User: How can a small helical binder hold on to a surface of strands and loops that mixes small polar side chains, charges, aromatic rings and exposed backbone? The target is an aldehyde-activating protein from Gammaproteobacteria.

Target: MNYSSTCSCGKVAIKISLPKNIEEYEPRACDCDFCMARSLSYLSDSNGQLKVYHSSELEPFKQGSEQASFWQCSSCHDLVVVTCEIDNHTKGAINARMFEKQYNLKPAVSVSPKTLAPEEKLNRWNTVWLKVEFCD

Starting binder: SQYERAARRLRGRLNDPEFKAELIEIIERNEINDDNFDETFREIRRYYRELKRRRGEEITDEDRHFLIQLLHVLLLAIEEGKIPAFIRMLRQ

Structure prediction before any mutation:
Amino acid sequence: MNYSSTCSCGKVAIKISLPKNIEEYEPRACDCDFCMARSLSYLSDSNGQLKVYHSSELEPFKQGSEQASFWQCSSCHDLVVVTCEIDNHTKGAINARMFEKQYNLKPAVSVSPKTLAPEEKLNRWNTVWLKVEFCD
Amino acid sequence: SQYERAARRLRGRLNDPEFKAELIEIIERNEINDDNFDETFREIRRYYRELKRRRGEEITDEDRHFLIQLLHVLLLAIEEGKIPAFIRMLRQ
């Protein structure tokens, strides 16, 4: 199943491929201070993929343990995707807000990745995150 | 629908008869779908840039934004089965 969206200003587009209906997923809300302050939650599936079009408009930044990169639109500042590099592949999770106006997403569930050791976080992300391709 | 909202926004920016004619041709001859979307859209973008170059025009941020809106409308049209509706809109 394929779903598409853009950031608020329309300069970045995404296509997500999911093995299940997007409304079947429970968004995951990280309980770190940064994610809570912005009410961020994420969608992913290790059997899915995400394409990010016009990704040169995205600017990366780091938070917390700095293992992951957060990508926001440089014009409207929407957070689009969070990524990490695993074995020469980009894995990531999409900000659920990219789809909340289009779909009836389930309520987010709280998760605490900060309680995991760095290696445990990478293993978790490898088992739950999407394959990500940045397109220009 | 999501397609209809996005297409209505794009329609006011689709005023070039030469571009619209070639856009229809590219969509139809490739039978645009999820599997060939990236390659087909790359062809559309290449033609748009070539058209601007032949006219002595530079690619601006407004052009890049237009191409992403077109990309999004085409993705929605594929998702919702609206490619025939999109072609009809271009022919008007």

Model: It has to fit closely while giving the polar groups it covers new partners in place of water. The starting design lays helix 4 across the site, supported by helix 1, helix 3 and a loop. All structures and binding effects described here are computed predictions, not laboratory measurements.

User: With that design as the baseline, does binding go down after Q2E and L75F?

Model: Yes, predicted binding drops sharply. In helix 1, E2 loses the hydrogen bond Q2 makes to target Y103. In helix 4, F75 keeps leucine's contacts with target S4 and K15 and adds N2 and Y3. The lost bond or the ring's bulk may outweigh the added contacts.

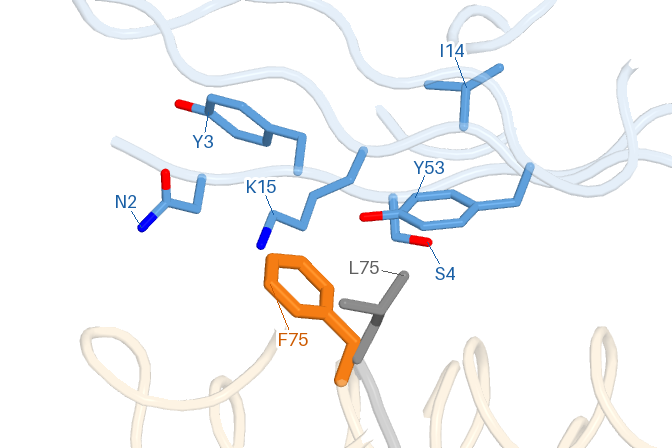
L75F beside target N2, Y3, S4 and K15, with the old side chain gray, the new one orange and target residues blue. In every panel, a dashed line is a polar contact in that particular model; the text counts only contacts that most of the models share.

User: Would D34E, L71R and E79R strengthen the grip?

Model: No, the modelled grip is far weaker. In the baseline, loop residue D34 hydrogen-bonds to target N2, L71 rests against target Y53, and E79 bonds to the backbone of target S4. The variant cannot be placed reliably, so the responsible change is unclear.

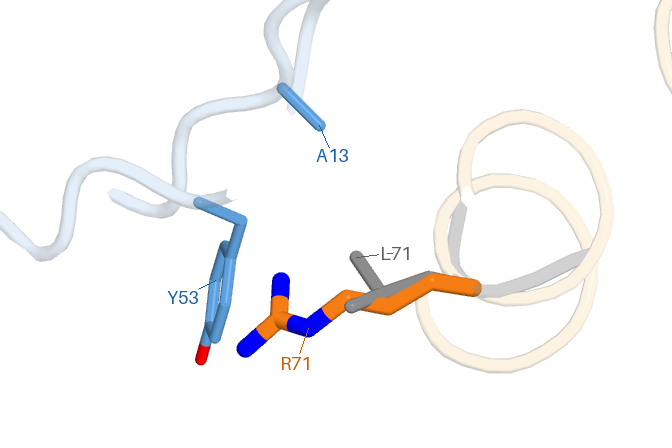
L71R overlaid on the baseline pose, near target A13 and Y53.

User: Determine whether binding rises after F37G, R64K and L75I.

Model: No, it is predicted to fall steeply. Originally F37 grazes target Y53, R64 meets target H54, and L75 covers target S4 and K15. The new contacts are uncertain, though glycine may destabilize helix 3.

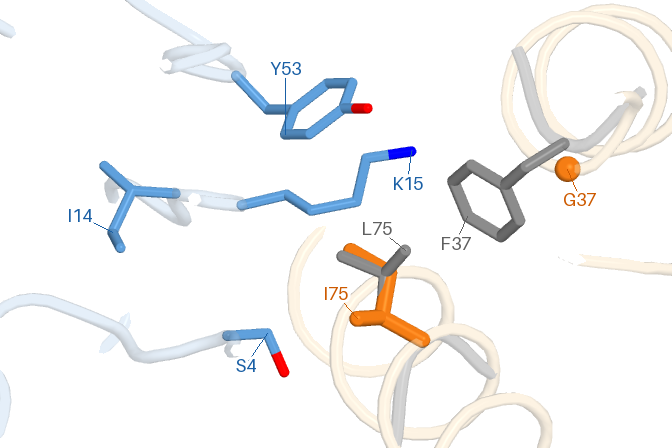
L75I and F37G overlaid on the baseline pose, near target S4, K15 and Y53.

User: What happens with D38R, R45Y and H65S?

Model: Computed binding gets much weaker, with no dependable arrangement. Baseline D38 pairs with target K51 and hydrogen-bonds to Y53, H65 bonds to target C9's backbone, and R45 skims target D136. Arginine facing that lysine could be repelled, but this trial doesn't isolate it.

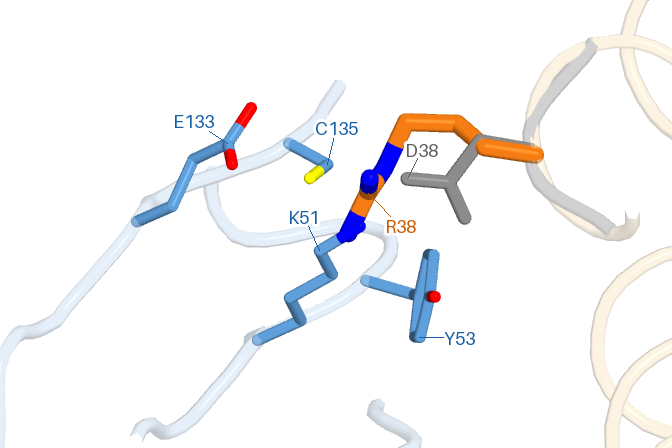
D38R overlaid on the baseline pose, near target K51, Y53 and E133.

User: Briefly: I68T with L71V, and binding?

Model: They improve predicted binding, and both enter the baseline. In helix 4, I68 lies against target K11, Y53 and H54. T68 nestles against target K11, V12 and A13, hydrogen-bonding to the K11 backbone and H54. V71 still meets target Y53, and binder R64 gains a salt bridge to target E57. Threonine's hydroxyl plausibly suits this polar spot, although either change could contribute.

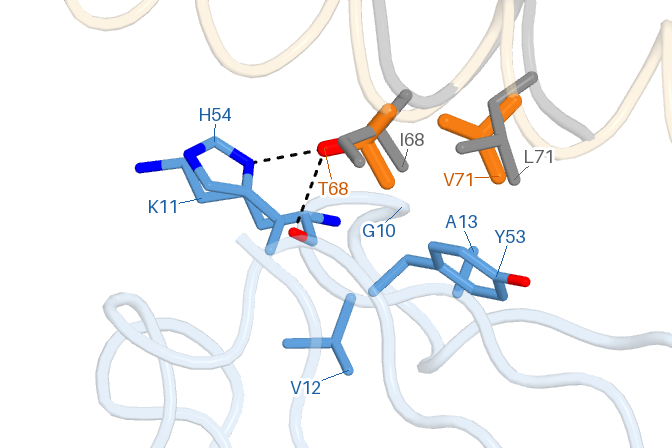
I68T and L71V beside target K11, V12, A13, Y53 and H54.

User: Does binding go down after R45K and R64K?

Model: No, it stays about level in the prediction, so the baseline stands. In helix 3, K45 keeps the bond R45 now makes to target D136's backbone and adds one to H54. K64 loses the salt bridge to target E57, suggesting that bridge is dispensable or compensated.

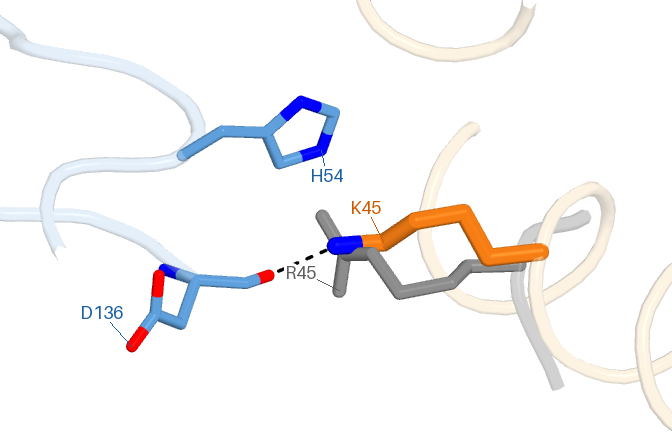
R45K beside target H54 and D136.

User: Would R64E and E79D tighten the hold?

Model: No, the expected hold is much weaker. E64 loses the bridge to target E57 and finds no lasting partner, while the shorter D79 scarcely reaches target N2, which E79 contacts. Since the lysine variant tolerates losing that bridge, charge repulsion or lost reach seems a likelier cause.

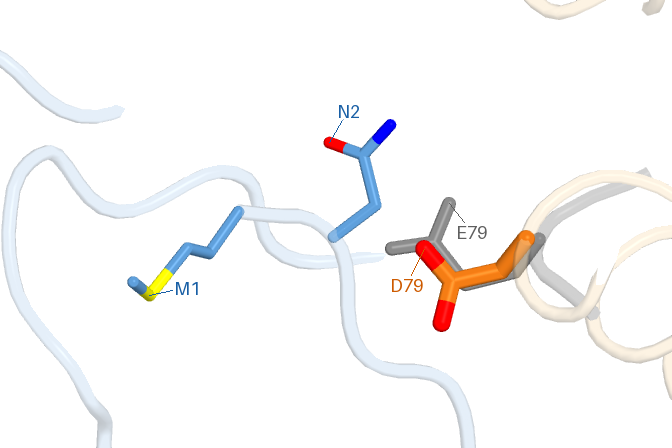
E79D beside target M1 and N2.

User: Determine whether binding rises with D61Y and H72Q.

Model: No, computed binding falls a long way. Baseline D61 only brushes target K11, whereas H72 lies along target S4, S5 and T6. Removing the ring from that strand may be costly, but the variant's placement is too uncertain to tell.

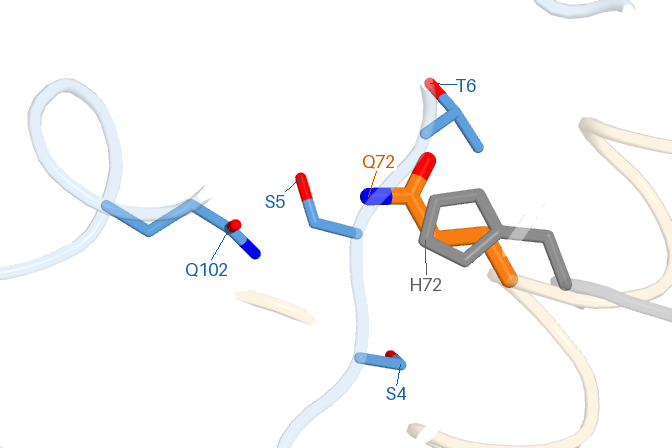
H72Q beside target S4, S5 and T6.

User: What happens if we go with D61Q and R64Y?

Model: Predicted binding gets far weaker. These changes replace the helix 4 residues that skim target K11 and pair with E57. No trustworthy arrangement emerges, so contacts don't explain the size of the loss.

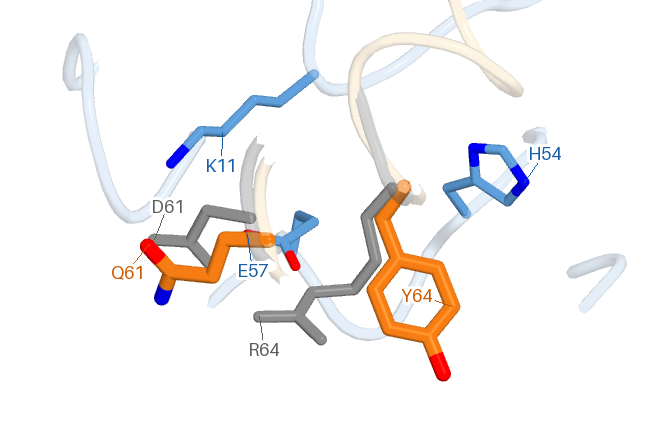
R64Y and D61Q beside target K11, H54 and E57.

User: In short: D34L with L76H?

Model: They severely impair modelled binding and leave the pose unresolved. In the current baseline, D34 hydrogen-bonds to target N2 and forms a salt bridge with K15, and leucine's side chain can do neither. L76 hardly meets target S4, though histidine there might disturb the binder's own packing.

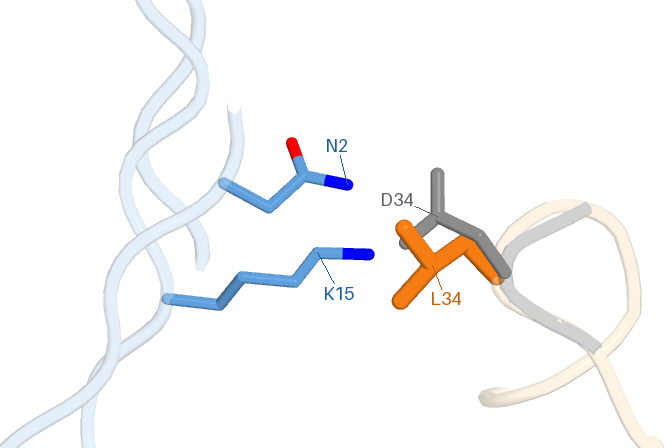
D34L overlaid on the baseline pose, near target N2 and K15.

User: Is binding lower after D34T, H65E and L75E?

Model: Yes, it is predicted to be far lower. Besides removing D34's charge, this trial replaces H65, which meets target C9 and G10, and L75, which covers target S4 and K15. Burying acids there could be costly, but the new contacts can't be assigned.

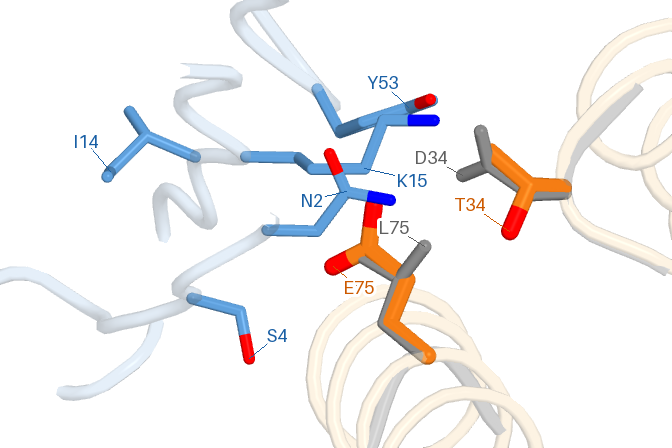
L75E and D34T overlaid on the baseline pose, near target N2, S4 and K15.

User: Would D34N, D38E and E79W strengthen the grip?

Model: No, the computed grip weakens. N34 trades aspartate's bond to target N2 and bridge to K15 for a hydrogen bond to K15. E38 bridges to target K15 as well as K51, and W79 spreads from target N2 onto Y3, S4 and K15, while binder L75 loses target S4. The wider contact apparently fails to repay what is displaced.

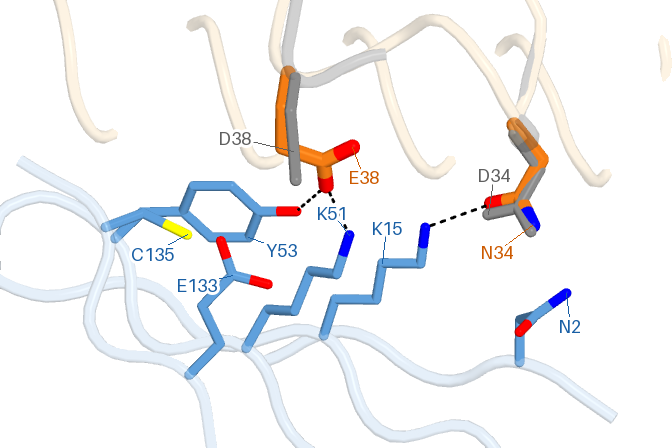
D38E and D34N beside target N2, K15, K51 and Y53.

User: Determine whether D61G, R64H and V71F raise binding.

Model: No, expected binding falls heavily, and no reliable pose results. Baseline D61 grazes target K11, R64 pairs with target E57, and V71 sits against target Y53. Phenylalanine might crowd that tyrosine, or glycine might loosen helix 4.

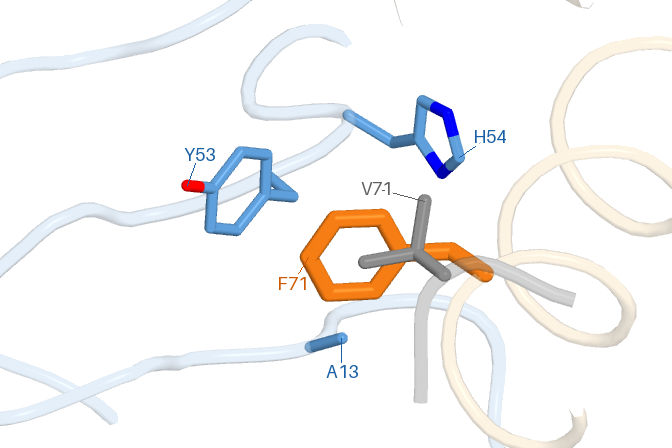
V71F beside target A13, Y53 and H54.

User: What do R64M and E79L do to binding?

Model: It gets weaker in the prediction. M64 gives up the bridge to target E57 and leans on H54, while L79 keeps contact with target N2 and adds Y3. Neither new side chain offers strong hydrogen bonding, which may suit these polar surroundings poorly.

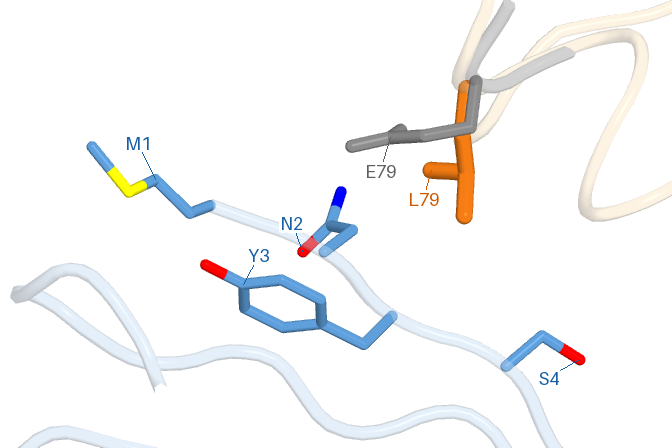
E79L beside target N2, Y3 and S4.

User: Briefly: R45K, R64K and H72Y?

Model: They improve predicted binding, and all three join the baseline. K45 keeps the bond to target D136's backbone, and K64 again loses the bridge to target E57. The lysines alone make little difference, which points to H72Y, at least in their company. Y72 covers target S4, S5 and T6 as histidine does, perhaps more fully, and binder E79 gains a hydrogen bond to target S4.

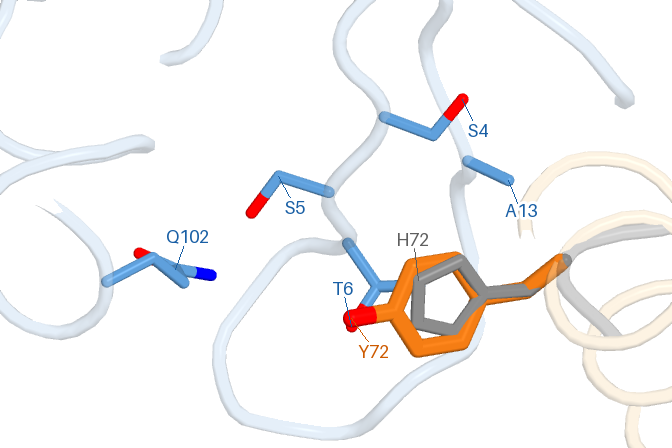
H72Y beside target S4, S5 and T6.

User: Does binding go down after R5E and R11E?

Model: No, modelled binding stays roughly level, and the baseline is kept. Neither helix 1 position has a persistent target contact before or after, which probably explains why reversing their charges matters so little.

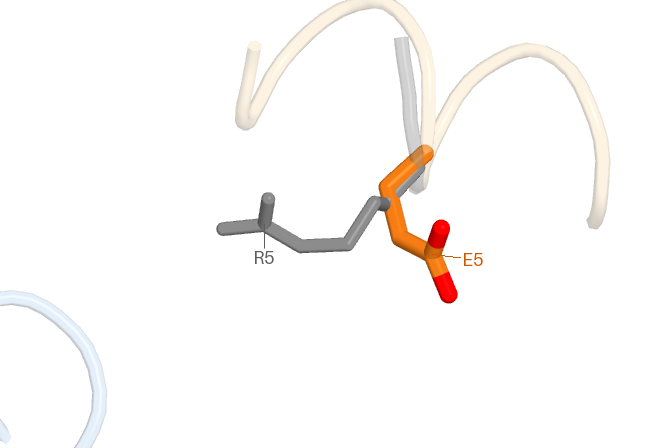
R5E, with no target residue close enough to be drawn.

User: Which design comes out best overall?

Model: The one carrying R45K, R64K, I68T, L71V and H72Y. It is predicted to bind far better than the start, with a confidently modelled interface.

Its sequence: SQYERAARRLRGRLNDPEFKAELIEIIERNEINDDNFDETFREIKRYYRELKRRRGEEITDEDKHFLTQLVYVLLLAIEEGKIPAFIRMLRQ

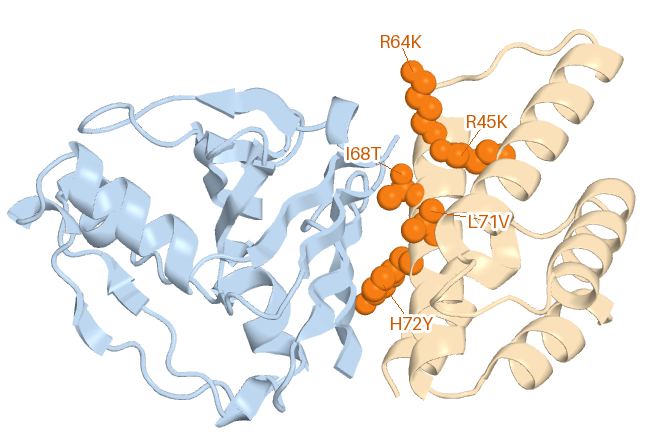
The whole final complex, with the target pale blue, the binder pale orange and side chains that differ from the start as orange spheres.

User: What does this target want from a binder?

Model: The predictions favor an interface centered on helix 4: a small hydrogen-bonding threonine at 68 for target K11's backbone and H54, a compact aliphatic residue at 71 against target Y53, tyrosine at 72 over target S4 to T6, and leucine at 75 against target S4, K15 and Y53.

Around that center, they favor keeping polar partners: Q2 for target Y103, D34 for target N2, D38 for target K51 and Y53, H65 for target C9's backbone, and E79 for target S4. Binder positions 45 and 64 accept lysines or arginines.

They disfavor variants with bulk or charge at 71 or 75, reversed charge at 38 or 64, glycine within the contacting helices, or replacements for D34 and E79. Those warnings are inferences from combined changes, and touching more of the target does not by itself improve predicted binding.